# Editing a minibinder against a DUF1330 domain-containing protein

The target is a DUF1330 domain-containing protein from Hyphomicrobiales.

Target sequence: MPALVIAEVRPRAAEKLGEYSAAAASTIAAFGGEFVHRGKFVEALSGSTTGHGLGIIRFPDLQAAKDWFMSPEYQAIAPLREEAADMSFRLYEVAG

Starting binder: SLEEKLEKQLKEDIAMAKELFDYVEKLLNNPEEAPFVVIEFFFDQGELMYDEAKQLLKENPSFKKYSKQIDDLKKKSDILRKGVKELAKALQ

A model of the two together, with the target as the first chain:
């Protein structure tokens, strides 16, 4: 069963986000992940939120997504991620 | 005050949109430096900041002194959108 990682991003520092994004793309690909959708925040239909960019990453299964996130290569860029953006990740299993 | 917080947010949104668009322009001139999906993402983030700034100006007429900067961002966005579309075609 495929997995989706939902990334929500609000930039803090453009050049650092560039560095993070290039490095992160390599780590995602190494675990069979690929970006399948991206989006621009339009409005909150309910609740309050800060606008975030949307990225949706598909992995072959839950284990691949978890292994990617916990990988030494990805964890090594987590400090850069924190400087670069306000970013959150949610993991889902989907029928597929 | 609320007005001061909103004005600070507007200024930050304008500045961030400008930085993101400048980075997209750099990447469009050197597309081997990043995967295309990263270039697209940066353009979308720049548009997010620009749209927030535009909305803040619309909702707060006292901020109309920022209209020129927002107009400049629109012109830049239009140019970059064409560049991103052309790169997408070239990579087909």
């Amino acid at each position: 069963m495929p997995a989706l990682v939902i990334a929500e991003v609000r930039p803090r520092a453009a050049e650092k986000l560039g560095e993070y994004s290039a490095a992160a793309a390599s780590t995602i690909a190494a675990f069979g992940g690929e970006f399948v959708h991206r989006g621009k925040f339009v409005e909150a239909l309910s609740g309050s939120t800060t606008g975030h960019g949307l990225g949706i990453i598909r992995f072959p299964d839950l284990q691949a997504a978890k292994d990617w996130f916990m990988s030494p290569e990805y964890q090594a860029i987590a400090p850069l991620r924190e400087e670069a953006a306000d970013m959150s990740f949610r993991l889902y299993e989907v029928a597929g | 005050s609320l007005e001061e917080k909103l004005e600070k947010q507007l200024k930050e949104d304008i500045a961030m949109a400008k930085e993101l668009f400048d980075y997209v322009e750099k990447l469009l001139n050197n597309p081997e430096e990043a995967p295309f999906v990263v270039i697209e993402f940066f353009f979308d983030q720049g548009e997010l900041m620009y749209d927030e700034a535009k909305q803040l100006l619309k909702e707060n007429p006292s901020f109309k002194k920022y209209s020129k900067q927002i107009d400049d961002l629109k012109k830049k966005s239009d140019i970059l959108r064409k560049g991103v579309k052309e790169l997408a075609k070239a990579l087909q």

All structures and binding changes described here come from computational prediction, not from measurement.

## 1. D44L and L48N

Together, D44L and L48N are predicted to improve binding greatly. Both sit on the binder's second helix. Leucine at 44 gives up aspartate's salt bridge to target R38 but lies along target R38, G39 and K40. At 48, leucine rests against target K40, F41 and H52, whereas asparagine hydrogen-bonds to the backbone of target G51. Binder Q45 also gains a hydrogen bond to the backbone of target G39, and binder V37 and F41 settle against target R38.

Exposed target backbone probably suits polar partners, though neither edit can be credited alone. This variant becomes the current lead.

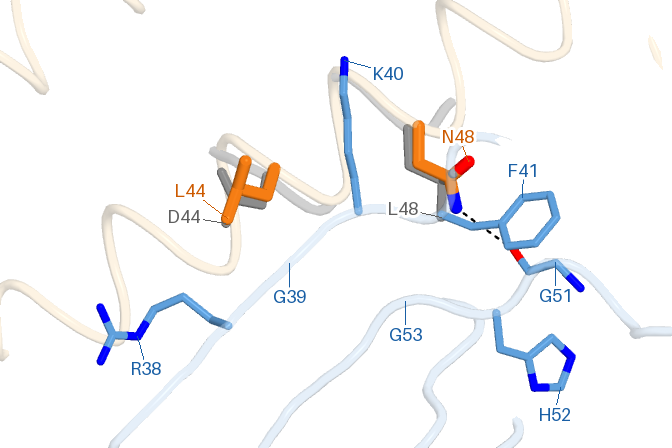
D44L and L48N beside target R38, G39, K40, F41 and G51, with old side chains gray, new ones orange and target residues blue. Here and below, any dashes link polar atoms that lie close in one sampled model; the description keeps to bonds found in a majority of the models.

## 2. F41Y and D51V

The calculation strongly disfavors F41Y with D51V. In the current lead, binder F41 nestles against target V9 and R38, while binder D51, farther along the second helix, forms a salt bridge with target K40. The variant cannot be placed reliably on the target, so its contacts are unknown. The added hydroxyl, the lost charge or both could be responsible, and neither edit is kept.

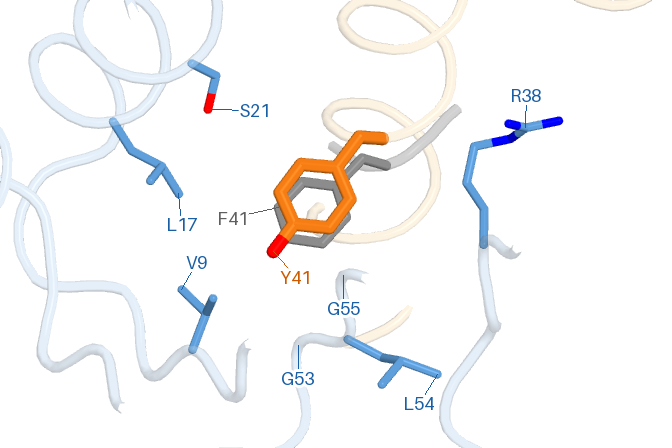
F41Y with target V9, L17, S21, R38 and L54.

## 3. F41Y and E47D

Pairing F41Y with E47D is predicted to impair binding. The tyrosine leaves target V9, lies against target R38, G39 and L54, and hydrogen-bonds to the L54 backbone. The shorter acid at binder position 47 keeps the salt bridge to target K40 but loses glutamate's snug fit against it. Binder V37 and V38 also lose contacts, although the first helix gains some.

A hydroxyl may draw the ring away from a nonpolar seat, but the shortened acid could matter too. The current lead stands.

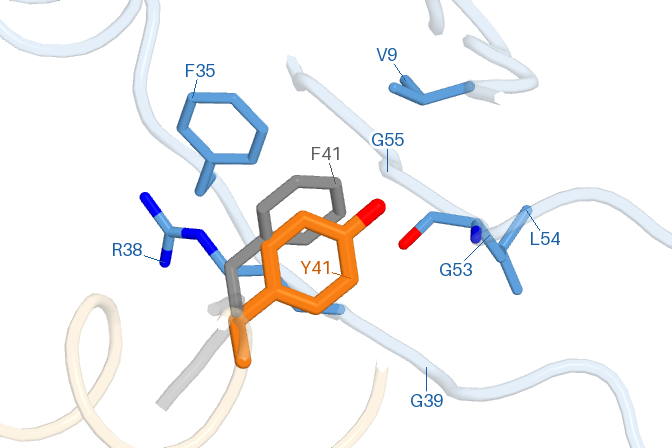
F41Y among target V9, R38, G39 and L54.

## 4. E40W and F41E

E40W with F41E is disfavored by the calculation. Binder E40 forms a salt bridge with target R38, which tryptophan only grazes. The new glutamate at 41 takes over the pairing with R38 but lacks phenylalanine's contact with target V9, and binder Q45 loses its backbone hydrogen bond. Moving the charge along by one residue apparently does not make up for these losses. Both edits are dropped.

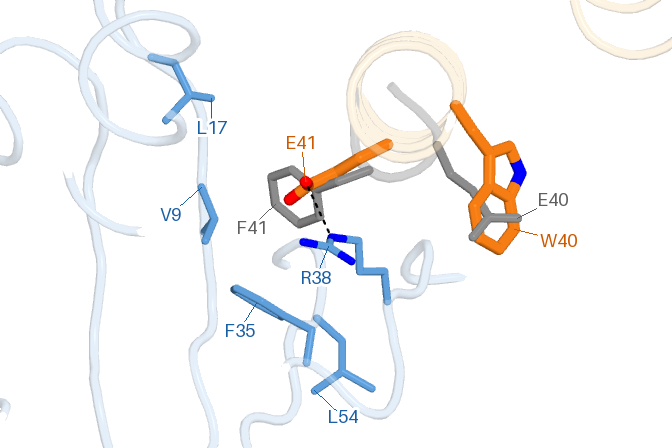
E40W and F41E near target V9, L17, F35 and R38.

## 5. E40Y and F42V

Predicted binding improves with E40Y and F42V. Tyrosine at 40 abandons the salt bridge to target R38 and finds no lasting partner. At 42, a ring resting on target L17 and G18 gives way to a valine that only brushes G18. Binder V38 now reaches target G18, while binder Y23 shifts from there to target A14 and E15.

Both edited sites lose contact, so any benefit may come from how their neighbors settle. The variant becomes the current lead.

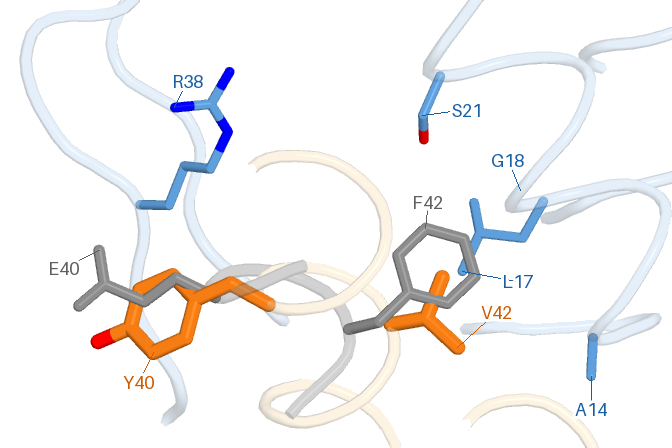
E40Y and F42V with target A14, L17, G18 and R38.

## 6. Y40E

Y40E, a return to the original glutamate, is strongly favored by the calculation. An unengaged tyrosine becomes an acid paired with the positive charge of target R38. Binder Y23 regains target G18, binder P35 in the connecting loop meets target A22, and binder F41 reaches target F35.

This is now the current lead. It differs from the step 1 design only by F42V, so the valine accounts for the net gain across these steps, perhaps because a smaller side chain lets the helices seat better.

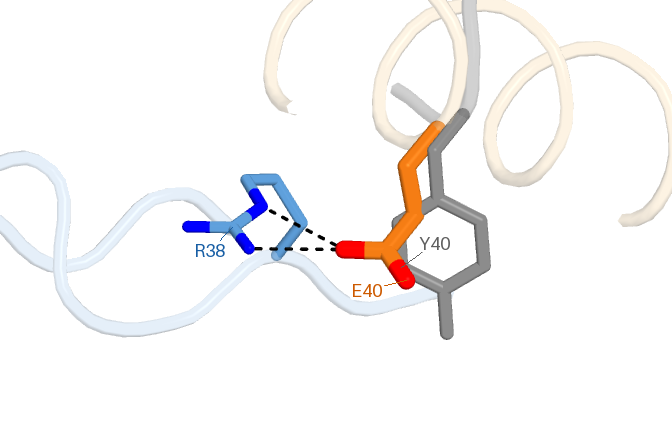
Y40E next to target R38.

## 7. Y23M and V38Y

Y23M and V38Y together are predicted to impair binding severely. On the first helix, methionine keeps tyrosine's contacts with target A14 and E15 but misses G18. On the second, valine at 38 fits against target G18, S21 and A22, whereas tyrosine retains only S21. Binder E19 also loses its hold on target A14, including a backbone hydrogen bond.

This patch of small target residues may leave little room for a ring at 38, although either edit could carry the cost. Neither is retained.

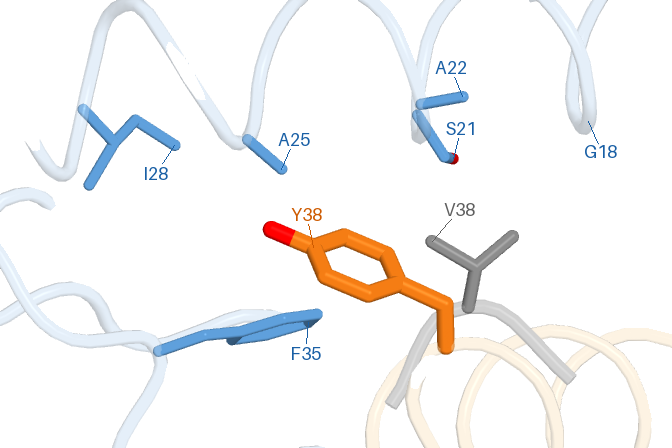
V38Y facing target G18, S21, A22 and A25.

## 8. D13A

D13A leaves predicted binding about the same. The aspartate, on the binder's first helix, forms a salt bridge with target R10, while alanine makes no persistent contact. That bridge seems dispensable, perhaps because pairing the charges hardly repays the cost of taking them from water. The current lead keeps D13.

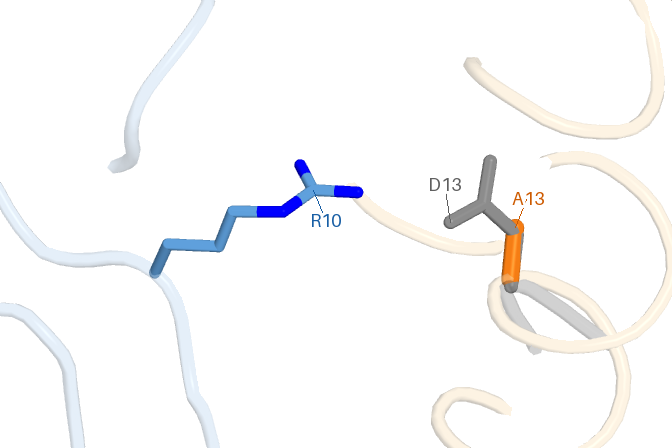
D13A beside target R10.

## 9. E52K

The calculation is essentially indifferent to E52K. Reversing this charge on the second helix removes a salt bridge to target R10, and the lysine instead hydrogen-bonds to the backbone of target G51. The new bond may offset the loss, or neither interaction may contribute much. The edit is not carried forward.

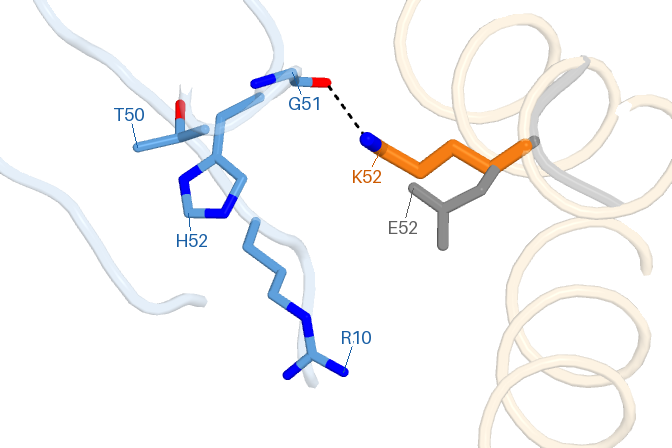
E52K near target R10, G51 and H52.

## 10. E52W

E52W likewise makes little difference to predicted binding. In place of the salt bridge to target R10, tryptophan leans on target F41 and G51 and hydrogen-bonds to the G51 backbone. Binder M49 loses touch with target P11. With an acid, a base and a large aromatic all faring alike, position 52 looks permissive. The current lead is unchanged.

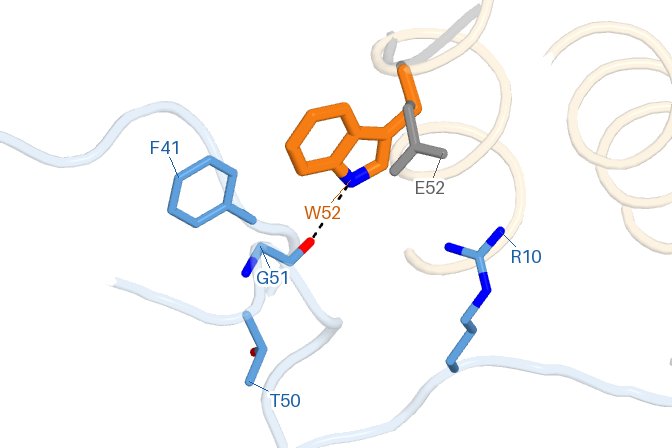
E52W with target R10, F41 and G51.

## 11. V37E and F41W

The calculation disfavors V37E with F41W. Binder V37 sits against target F35 and R38, but glutamate only skims R38 despite its opposite charge. Tryptophan at 41 keeps target V9 and R38, trades target L17 and F35 for G53 and L54, and hydrogen-bonds to target S21.

The salt bridge from binder E40 to target R38 disappears. Given step 6, that is a plausible cause, though it cannot be assigned to either edit. Both are set aside.

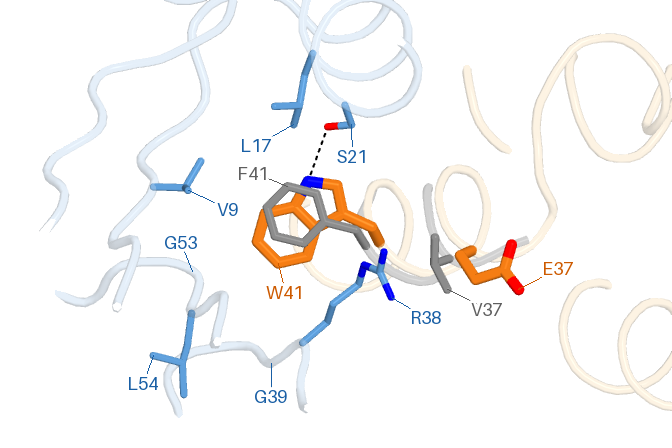
V37E and F41W among target V9, L17, S21, R38 and L54.

## 12. V37W and V38N

V37W with V38N is predicted to impair binding. Tryptophan leaves valine's partner, target F35, and spreads over target S21, A22 and A25 while keeping R38. Asparagine exchanges part of valine's close fit for hydrogen bonds to target S21 and the backbone of target G18.

Meanwhile binder E40 loses its salt bridge, and binder Y23 and P35 lose the contacts gained in step 6. The new interactions seem not to repay those they displace, and the current lead stays.

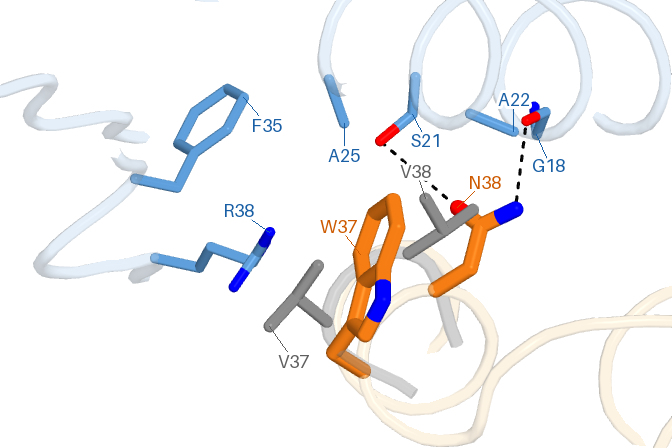
V37W and V38N against target G18, S21, A22, F35 and R38.

## 13. Y23L and E40Q

Predicted binding falls sharply with Y23L and E40Q. Where tyrosine spans target A14, E15 and G18, leucine reaches only E15. Glutamine still hydrogen-bonds to target R38 but, being neutral, cannot form a salt bridge.

As in step 7, binder E19 parts from target A14, hinting that Y23 helps position the first helix. The lost charge could matter as much, and neither edit is adopted.

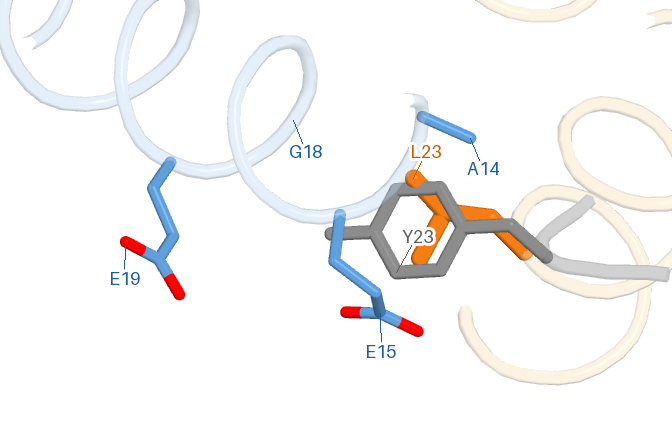
Y23L alongside target A14, E15 and G18.

## 14. E47K

E47K is disfavored by the calculation. Binder E47 lies against target K40 and forms a salt bridge with it. Lysine stays in contact but puts one positive charge beside another. Since this edit comes alone, trading attraction for repulsion is the likely explanation. The current lead keeps its glutamate.

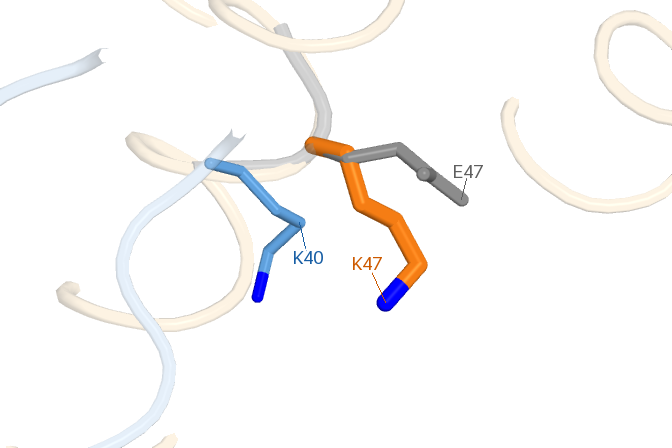
E47K next to target K40.

## 15. V42S

With V42S, predicted binding is about level. Serine, like valine, makes only glancing contact with target G18, although binder Q45 slips away from target L17. A small polar residue does about as well as a small nonpolar one, which suggests that avoiding bulk is what matters here. Valine remains.

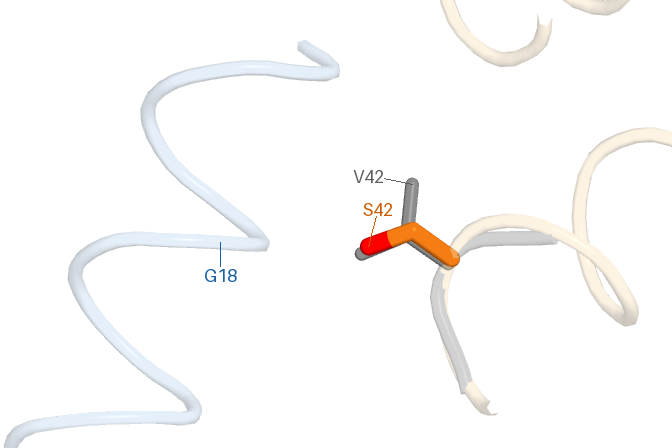
V42S near target G18.

## 16. Q9M

Q9M is neither favored nor disfavored. Binder Q9, on the first helix, scarcely reaches target R10, and methionine finds no stable contact. The position appears peripheral, and the current lead is retained.

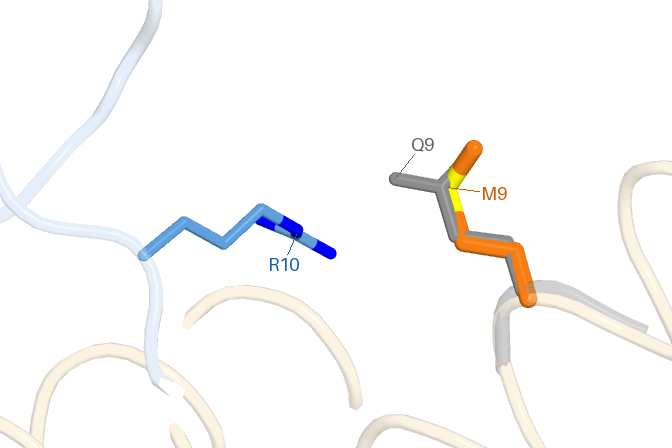
Q9M with target R10.

## The best design and what the target wants

The best design overall is the one from step 6. It carries F42V, D44L and L48N and is predicted to bind far better than the starting binder.

Final binder: SLEEKLEKQLKEDIAMAKELFDYVEKLLNNPEEAPFVVIEFVFLQGENMYDEAKQLLKENPSFKKYSKQIDDLKKKSDILRKGVKELAKALQ

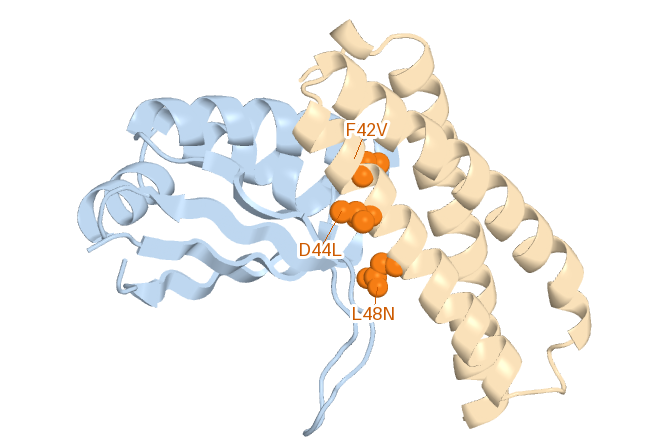
The final complex, with the target pale blue, the binder pale orange and side chains that differ from the start as orange spheres.

The predictions favor an interface carried mainly by the binder's second helix, with glutamate at 40 facing target R38 and glutamate at 47 facing target K40. They also favor a small residue at 42, valine or serine, near target G18. Each of these preferences rests on variants that differ at a single position. Leucine at 44, lying along target R38 to K40, and asparagine at 48, bonding to the backbone of target F41 and G51, are favored as a pair.

Less direct evidence favors keeping binder F41 against target V9, L17, F35 and R38, compact valines at 37 and 38, tyrosine at 23 and aspartate at 51. Every variant that replaces one of them is disfavored, but each also contains a second edit. The salt bridges from binder positions 13 and 52 to target R10 appear individually expendable, and position 9 tolerates methionine.

The predictions argue against a positive charge at 47, a bulky ring at 42, and nearby substitutions that add contacts while breaking the pairing of binder E40 with target R38.